# Nanobody variants against a GIY-YIG domain-containing protein

The target is a GIY-YIG domain-containing protein from Alphaproteobacteria.

Target sequence: MGASGIEDKYFVYIMTNRPRGTFYVGFTSDLIKRVWQHRTHQLKNSFTDRYNLERLVWVENYREVTVAIQREKRIKRWRRAWKIELVERSNPDWRDLWEDFRF

Starting nanobody, numbered sequentially rather than by an antibody scheme: EVQLVESGGGLVQPGGSLTLSCAASGFTFYINVMAWYRQAPGKKRELVAGITSLGEIEYMDSVKGRFTISRDNAKNSVYLQMNSLRAEDTAVYYCATRYFLFTKKVLRSRELWGQGTLVTVSS

Predicted structure:
Amino acid sequence: MGASGIEDKYFVYIMTNRPRGTFYVGFTSDLIKRVWQHRTHQLKNSFTDRYNLERLVWVENYREVTVAIQREKRIKRWRRAWKIELVERSNPDWRDLWEDFRF
Amino acid sequence: EVQLVESGGGLVQPGGSLTLSCAASGFTFYINVMAWYRQAPGKKRELVAGITSLGEIEYMDSVKGRFTISRDNAKNSVYLQMNSLRAEDTAVYYCATRYFLFTKKVLRSRELWGQGTLVTVSS
């Protein structure tokens, strides 16, 4: 009987509404549930709810919660151009990464 | 070392039932989705049913009400109960998943497919 296969439990992620659109930078310990909550507008009156930010376009994971939180805070304060460069380095087509969690 | 192991295929008469099983082994990565696809000779592979780790389920229209997908997250296993089988259900059935790994902390996904199990519905 094997142990759970996921040791790096903390995620920093970026939601958007369109390529190079409005960005939300977030932190979570449960990526799939949090992105589902954003996409289904479960977080009423949140920034992602108000701006219809349903596309997941970037993710990093971390073992240590303090490192992830510090990364999230740093990225939140970046200039828009730096956020665009960050996303495009790994996701040049601005693909909705949520599609990787679906059939 | 990640593998999907399918079982449960075989020959059955119209109106009969089969249960397909798929177990994921060797997984050390994040798994979200497990699904069944099928491919009949000369046809494109098509999604039959899928289930997410959150329990969201999708079926192709022609199997709704006849097929039931279920999942045992503790065993990384998915099941397809197929009832009221018809000749048009004859196909090779494939278990599929997407698993995740991180390279330099950036998410990458990979597809994994089983080798398939033949279901033949014939009188």
């Amino acid at each position: 009987m094997g142990a759970s296969g996921i040791e790096d439990k903390y995620f920093v992620y970026i939601m958007t509404n369109r390529p190079r659109g409005t960005f939300y930078v977030g932190f979570t310990s449960d990526l799939i549930k949090r992105v589902w909550q954003h996409r289904t507008h479960q977080l009423k009156n949140s920034f992602t709810d108000r701006y219809n930010l349903e596309r997941l376009v970037w993710v990093e994971n971390y073992r240590e919660v303090t490192v992830a939180i510090q990364r999230e805070k740093r990225i939140k304060r970046w200039r828009r151009a730096w956020k665009i460069e960050l996303v495009e380095r790994s996701n040049p087509d601005w693909r909705d990464l949520w599609e990787d969690f679906r059939f | 070392e990640v593998q999907l192991v399918e079982s449960g295929g075989g020959l059955v008469q119209p109106g009969g039932s089969l249960t397909l099983s798929c177990a994921a082994s060797g997984f050390t990565f994040y798994i979200n989705v497990m699904a069944w696809y099928r491919q009949a000779p000369g046809k494109k592979r098509e999604l039959v049913a899928g289930i997410t780790s959150l329990g969201e389920i999708e079926y192709m229209d022609s199997v709704k009400g006849r097929f039931t997908i279920s999942r045992d997250n503790a065993k990384n296993s998915v099941y397809l109960q197929m009832n009221s089988l018809r000749a048009e259900d004859t196909a090779v059935y494939y278990c599929a998943t997407r698993y995740f790994l991180f390279t330099k902390k950036v998410l990458r996904s990979r597809e994994l497919w089983g080798q398939g199990t033949l279901v033949t519905v014939s009188s």

Every structure and binding outcome here is computed, and none has been measured.

1. The starting nanobody is the first parent, meaning the best design so far. It has no reliably predicted position on the target, so its CDR3 residue Lys105 has no known partner. How would you characterise the impact of Lys105Tyr on the bound state? The bound state is predicted to be destabilised. The variant cannot be placed reliably either, so no contact explains the result, and the parent stays.

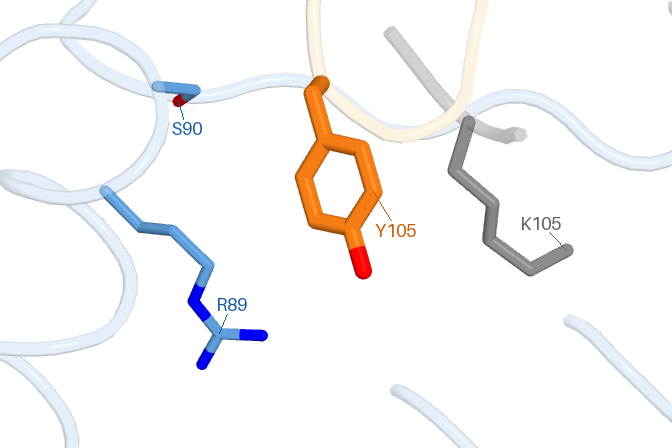
Lys105Tyr near target Arg89 and Ser90, with the old binder laid onto the new pose, the old side chain gray, the new one orange and target residues blue. Only one of the repeated predictions is pictured each time, with dashes for its possible hydrogen bonds; the text goes by what most predictions agree on, which may be fewer bonds.

2. Binder Val33, in CDR1, likewise has no dependable contacts. If you tried Val33Glu, what outcome for binding would you anticipate? The prediction is a decline, and the mutation is dropped. The binding mode remains unsettled, although a charged, flexible side chain may be a poor substitute for a compact nonpolar one here.

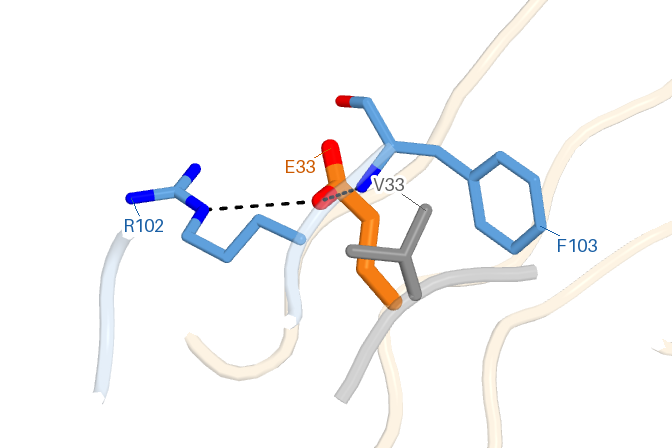
Val33Glu near target Arg102 and Phe103, with the old binder laid onto the new pose.

3. Glu56Arg reverses the charge of a binder CDR2 residue whose partners cannot be assigned. Does it leave the target bound more firmly than the parent does? No, less firmly, according to the prediction, so Glu56 stays. A preference for negative charge is possible, but this complex is too uncertain to show why.

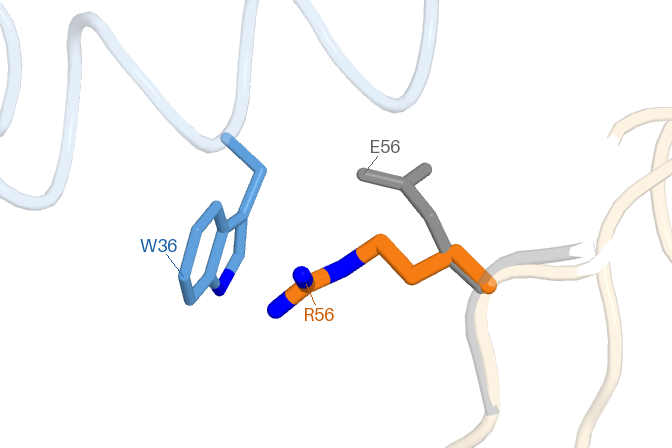
Glu56Arg near target Trp36, with the old binder laid onto the new pose.

4. Gly50Phe+Ile51Leu adds an aromatic ring to the binder's CDR2 and reshapes its neighbour, at positions with no established contacts. Is the pair likely to harm binding? Yes, it is predicted to be harmful and is set aside. The nanobody still finds no convincing placement, and the effects of the two mutations cannot be separated.

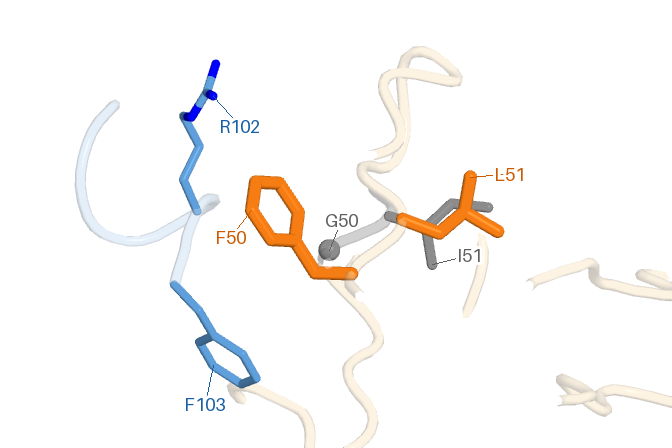
Gly50Phe+Ile51Leu with target Arg102 and Phe103.

5. Asn32Trp+Val33Tyr puts large aromatics at adjacent binder CDR1 positions, neither with a known partner. What does this do to the bound state? The modelled bound state is destabilised, and the parent is retained. No trustworthy interface emerges. The added bulk may be hard to accommodate, but either mutation could be responsible.

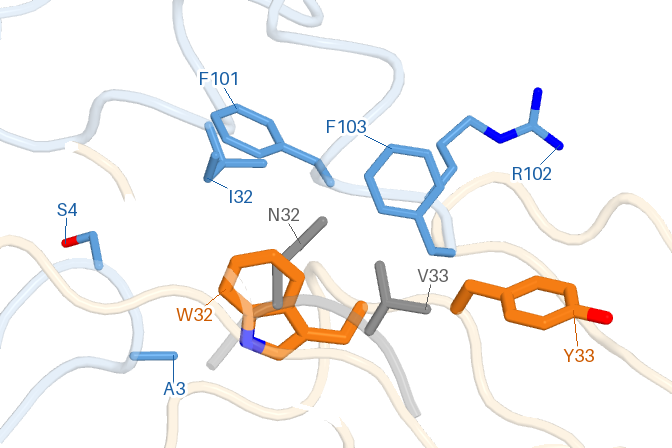
Asn32Trp+Val33Tyr with target Ala3, Ser4, Ile32, Phe101, Arg102 and Phe103.

6. Binder Val33 still has no assignable contacts. What would you anticipate from Val33Pro? A large improvement is predicted, and this variant becomes the parent. The nanobody now takes a well-defined position, with Pro33 resting against target Asp100, Phe101 and Arg102, where a helix gives way to a loop. Proline is compact and nonpolar like valine, but its ring also restrains the backbone. It may hold CDR1 in a fitting shape that valine, glutamate and tyrosine do not enforce.

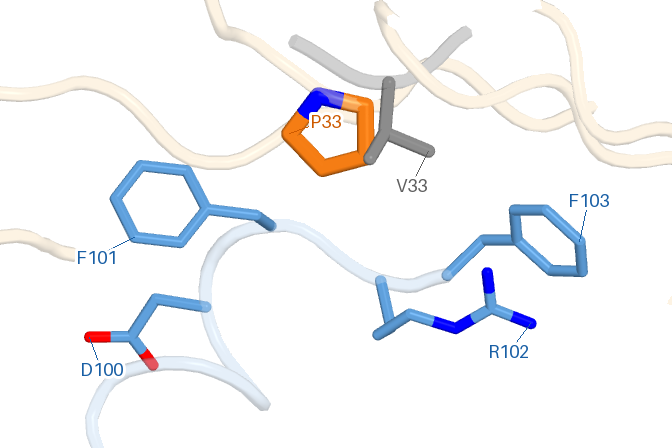
Val33Pro with target Asp100, Phe101, Arg102 and Phe103.

7. Binder Thr28, in CDR1, makes no lasting contact with the target. Does Thr28Ile give a firmer hold than the parent has? No, the predicted hold is less firm, and the variant is not kept. Ile28 reaches target Ile6, and binder Pro33 adds a contact with target Phe103. These gains do not explain the decline, a reminder that new hydrophobic contacts need not improve a design.

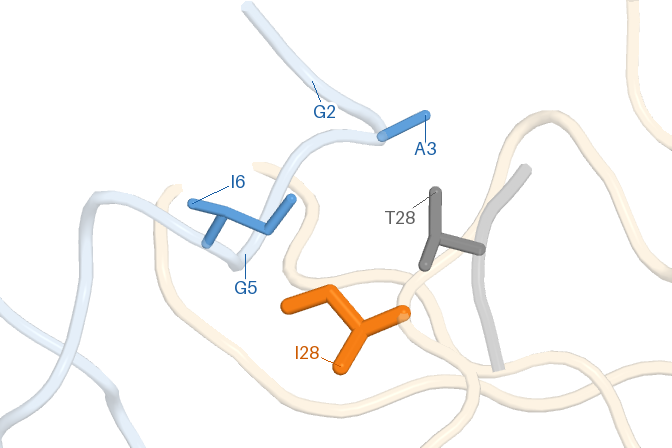
Thr28Ile with target Gly2, Ala3, Gly5 and Ile6.

8. Binder Ser53, in CDR2, just grazes Ile32 on a target helix. Is Ser53Thr likely to be harmful? Yes, it is predicted to be very harmful, so serine stays. Thr53 has no steady partner. Binder Ile31 loses target Ile32 and binder Thr52 loses target Arg102, although binder Pro33 gains target Phe103. The extra methyl group may shift the loop enough to disturb nearby packing.

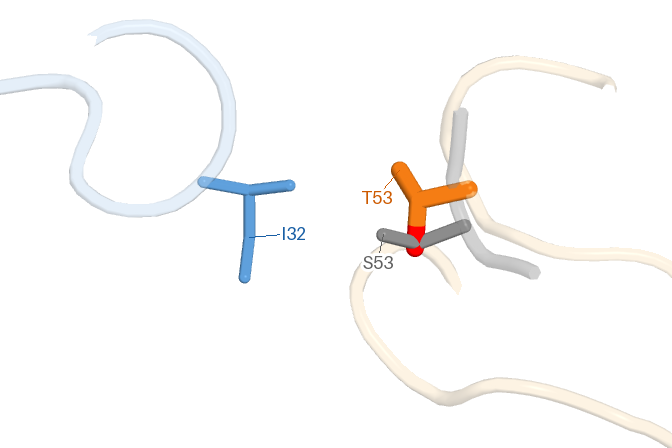
Ser53Thr with target Ile32.

9. Binder Gly50 brushes target Phe103, while binder Lys105 lies against target Glu60 and Tyr62 and forms a backbone-to-backbone hydrogen bond with target Asn61. How would Gly50Gln+Lys105Asn affect the bound state? It is greatly destabilised in the prediction, and the pair is discarded. The nanobody no longer has a reliable placement. Glutamine might crowd target Phe103, or asparagine might be too short to cover the target strand, but this variant cannot distinguish the two.

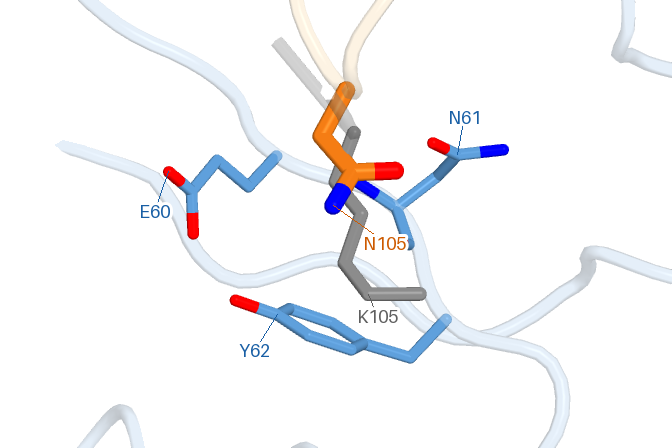
Lys105Asn with target Glu60, Asn61 and Tyr62.

10. Binder Arg108, in CDR3, makes only glancing contact with target Ser90. If you tried Arg108Asp, what would you expect for binding? Essentially no change is predicted, and the parent stays. Asp108 has no persistent target contact. Tolerance of a full charge reversal suggests that this side chain contributes little to the interface.

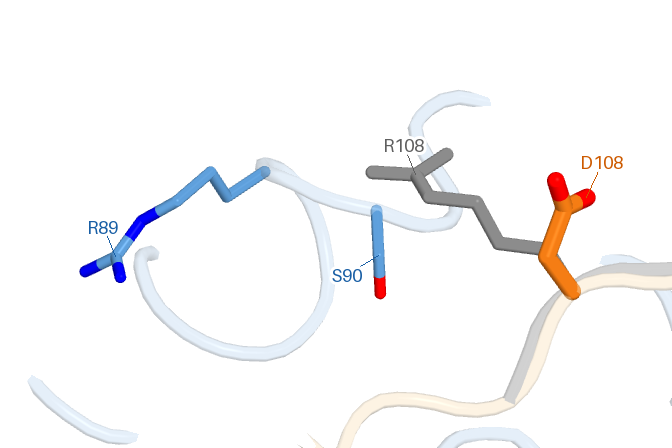
Arg108Asp with target Arg89 and Ser90.

11. Next door, binder Leu107 nestles against target Val59 and Phe101, and its backbone hydrogen-bonds to that of Val59. Does Leu107Ile leave the target more firmly bound? No, far less firmly in the prediction, so leucine is retained. The binding mode becomes uncertain again. Isoleucine has the same atoms but branches closer to the backbone, which may spoil both the side-chain fit and the pairing with the target strand.

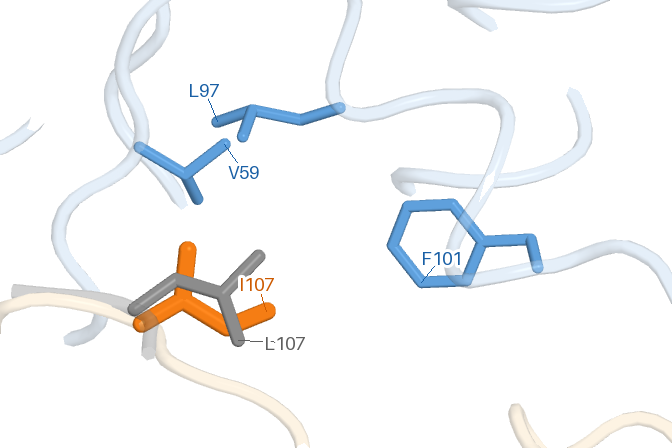
Leu107Ile with target Val59, Leu97 and Phe101.

12. Binder Phe102, in CDR3, presses against target Phe11 and Asn61. Is Phe102Thr likely to harm binding? No, it is predicted to be highly beneficial, and the variant becomes the parent. Thr102 only skims target Asn61, while binder Phe100 gains target Ile6 and binder Val106 loses target Glu60. A smaller residue may let CDR3 settle more comfortably against the target's N-terminal loop, outweighing the loss of the ring's contacts.

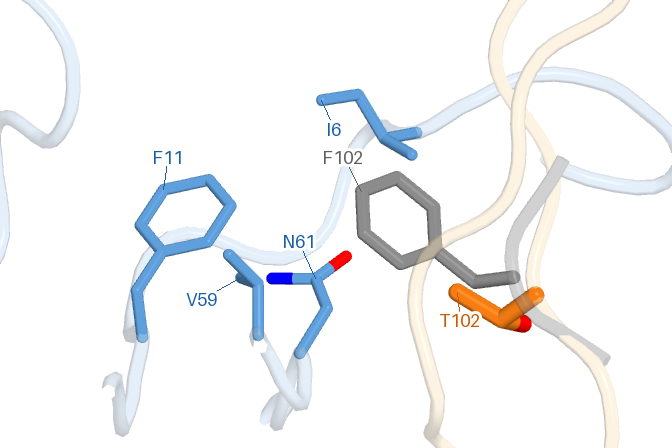
Phe102Thr with target Ile6, Phe11, Val59 and Asn61.

13. Binder Thr52, in CDR2, sits against target Arg102 and Phe103. How would you describe the effect of Thr52Asn on the bound state? The computed bound state is destabilised, and threonine stays. Asn52 keeps target Phe103 but loses target Arg102, and the salt bridge from binder Glu56 to that arginine also disappears. Threonine's branched shape may help position the arginine for this charge pairing.

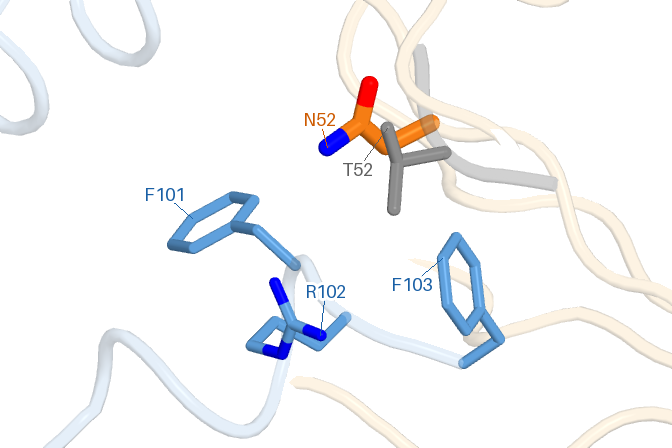
Thr52Asn with target Phe101, Arg102 and Phe103.

14. Binder Tyr99, in CDR3, has no steady contact with the target. What outcome would you anticipate from Tyr99Gly? A large decline is predicted, and the parent stands. Gly99 has no partner either, but contacts shift elsewhere. Binder Ile31 loses target Ile6, and binder Thr52 and Glu56 lose target Arg102. Meanwhile, binder Pro33, Val106 and Leu107 pick up target Phe103, Glu60 and Asn61, respectively. Tyrosine probably supports the shape of the binding loops in a way that flexible glycine cannot.

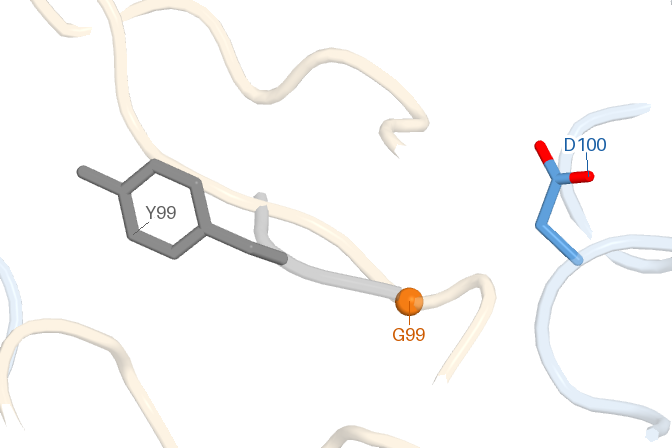
Tyr99Gly near target Asp100, with the old binder laid onto the new pose.

15. Neither Thr28 nor Asn32 in the binder's CDR1 consistently touches the target. Does Thr28Ile+Asn32Ser hold the target more firmly than the parent does? Yes, more firmly by prediction, and both mutations are carried forward. Ile28 lies against target Ile6 and Glu7, while Ser32 has no steady partner. Since Thr28Ile alone fares worse in variant 7, the gain could come from Ser32, from the two mutations together, or from Ile28 fitting better now that the binder carries Thr102.

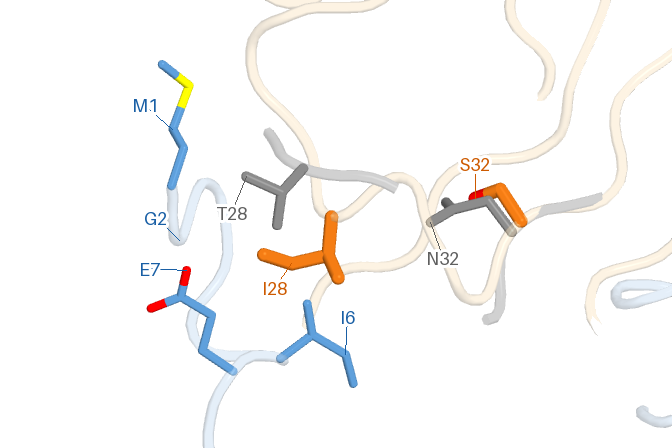
Thr28Ile+Asn32Ser with target Met1, Gly2, Ile6 and Glu7.

16. Binder Glu58, in CDR2, forms a salt bridge with target Arg102 and leans on target Phe103. Is Glu58Lys likely to be harmful? No, it is predicted to be about neutral, and the parent is kept. Lys58 gives up the salt bridge but still contacts the phenylalanine. Its hydrocarbon stem may preserve the useful packing, while binder Glu56 remains available to pair with the arginine.

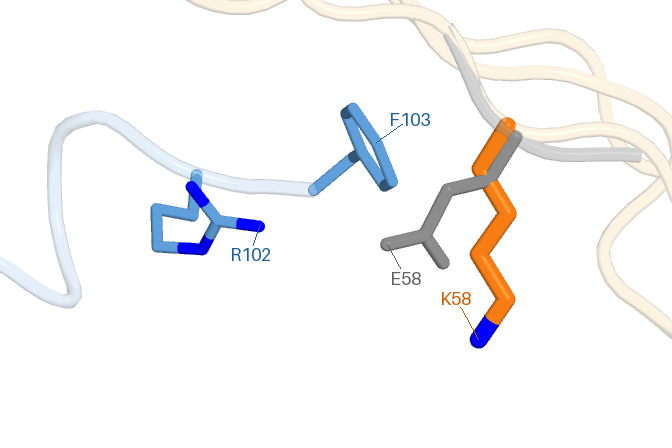
Glu58Lys with target Arg102 and Phe103.

17. In the current parent, binder Ile28 touches target Ile6 and Glu7, and binder Thr102 hydrogen-bonds to the backbone of target Ser4. What is the impact of Ile28Thr+Thr102Phe on the bound state? It is predicted to be destabilised, so neither reversion is kept. Thr28 contacts target Gly5 and Ile6 and hydrogen-bonds to the latter's backbone. Phe102 trades the Ser4 bond for packing against target Ile6, Phe11 and Asn61, and binder Leu107 exchanges target Ile6 for Phe101. The result fits the earlier preference for threonine at binder position 102, though position 28 may contribute.

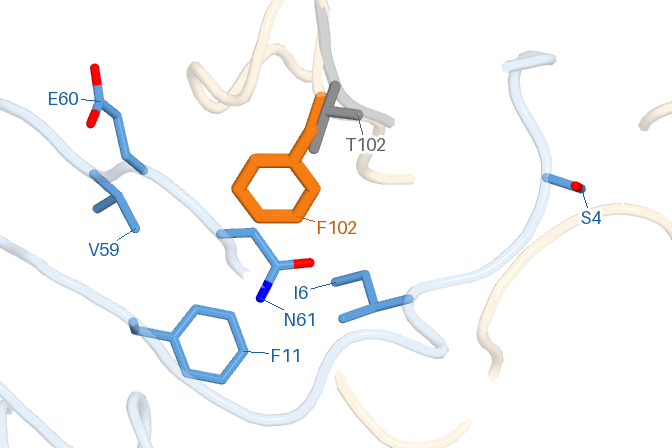
Thr102Phe with target Ser4, Ile6, Phe11, Val59, Glu60 and Asn61.

18. Binder Thr102 bonds to target Ser4, and binder Lys105 covers target Glu60 and Tyr62 while pairing with the backbone of Asn61. What would you anticipate from Thr102Phe+Lys105Gly? Predicted binding declines steeply, and the parent stays. Phe102 meets target Phe11 and Asn61, and Gly105 keeps only the backbone bond. Binder Ile28 and Ile31 lose their hold on the target's N-terminal loop, although binder Pro33 gains target Phe103 and binder Leu107 gains target Phe101. The larger drop than in variant 17 suggests that lysine's packing or a less flexible backbone matters, but Lys105Gly is not tested alone.

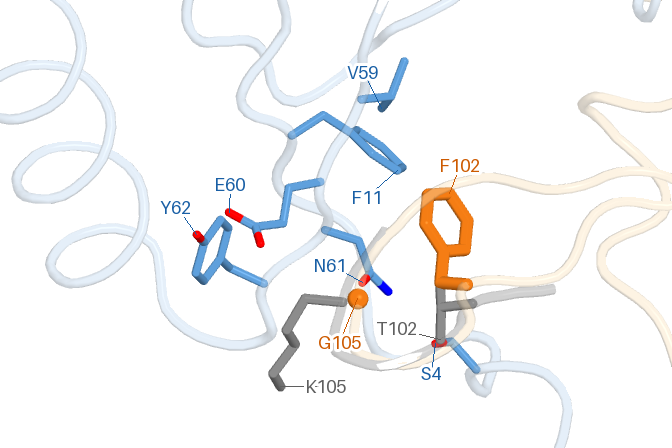
Thr102Phe+Lys105Gly with target Ser4, Phe11, Val59, Glu60, Asn61 and Tyr62.

19. Thr102Asn puts another small polar side chain at the binder position that hydrogen-bonds to the backbone of target Ser4. Is the target bound more firmly than by the parent? No, it is predicted to be bound less firmly, and Thr102 stays. Asn102 instead packs against and hydrogen-bonds to target Asn61. Binder Leu54 gains target Trp98, and binder Glu58 loses its salt bridge to target Arg102, a loss tolerated in variant 16. Like phenylalanine, asparagine engages the target strand and lacks the Ser4 bond, which may seat CDR3 less well.

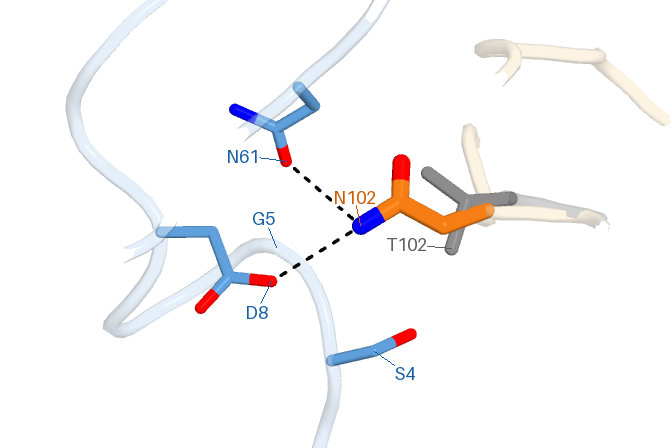
Thr102Asn with target Ser4, Gly5, Asp8 and Asn61.

The best design of the series is variant 15, which carries Thr28Ile+Asn32Ser+Val33Pro+Phe102Thr. It is predicted to bind far better than the starting nanobody, with a confidently modelled interface.

Its sequence is: EVQLVESGGGLVQPGGSLTLSCAASGFIFYISPMAWYRQAPGKKRELVAGITSLGEIEYMDSVKGRFTISRDNAKNSVYLQMNSLRAEDTAVYYCATRYFLTTKKVLRSRELWGQGTLVTVSS

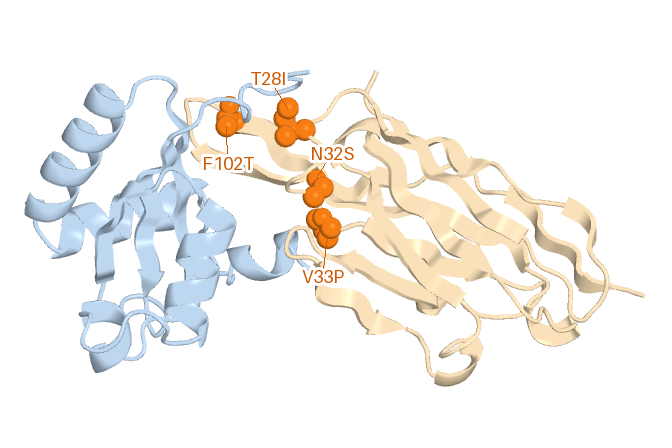
The whole final complex, with the target pale blue, the binder pale orange and the side chains that differ from the start as orange spheres.

For this target, the predictions favor a binder that engages the C-terminal residues, the strand from Val59 to Tyr62 and the N-terminal loop together. At the target's C-terminus, the clearest preference is for compact, rigid proline at binder position 33, against target Phe101 and Arg102. Nearby, the binder does better with threonine at 52 and glutamate at 56, which pairs with target Arg102, while the charge at 58 appears negotiable. Other modelled contacts go untested: binder Arg98, Phe100 and Ser109 meet target Asp100, binder Leu47 meets target Phe103, and binder Ile31 and Leu54 cover target Ile32.

Along the target strand, the predictions favor backbone pairing supported by well-fitted side chains, with leucine at binder position 107 and probably a long residue such as lysine at 105. At the target's N-terminal loop, they favor threonine over phenylalanine or asparagine at binder position 102, where it can reach the backbone of target Ser4. Nonpolar binder residues surround target Ile6, although Ile28 features in an improvement only alongside Ser32 and Thr102.

The predictions argue against branching near the backbone at binder positions 53 and 107, even when the swap looks conservative, and against glutamate at 33. They also argue against reducing binder Tyr99 to glycine, since a residue with no steady target contact may still hold the binding surface in shape.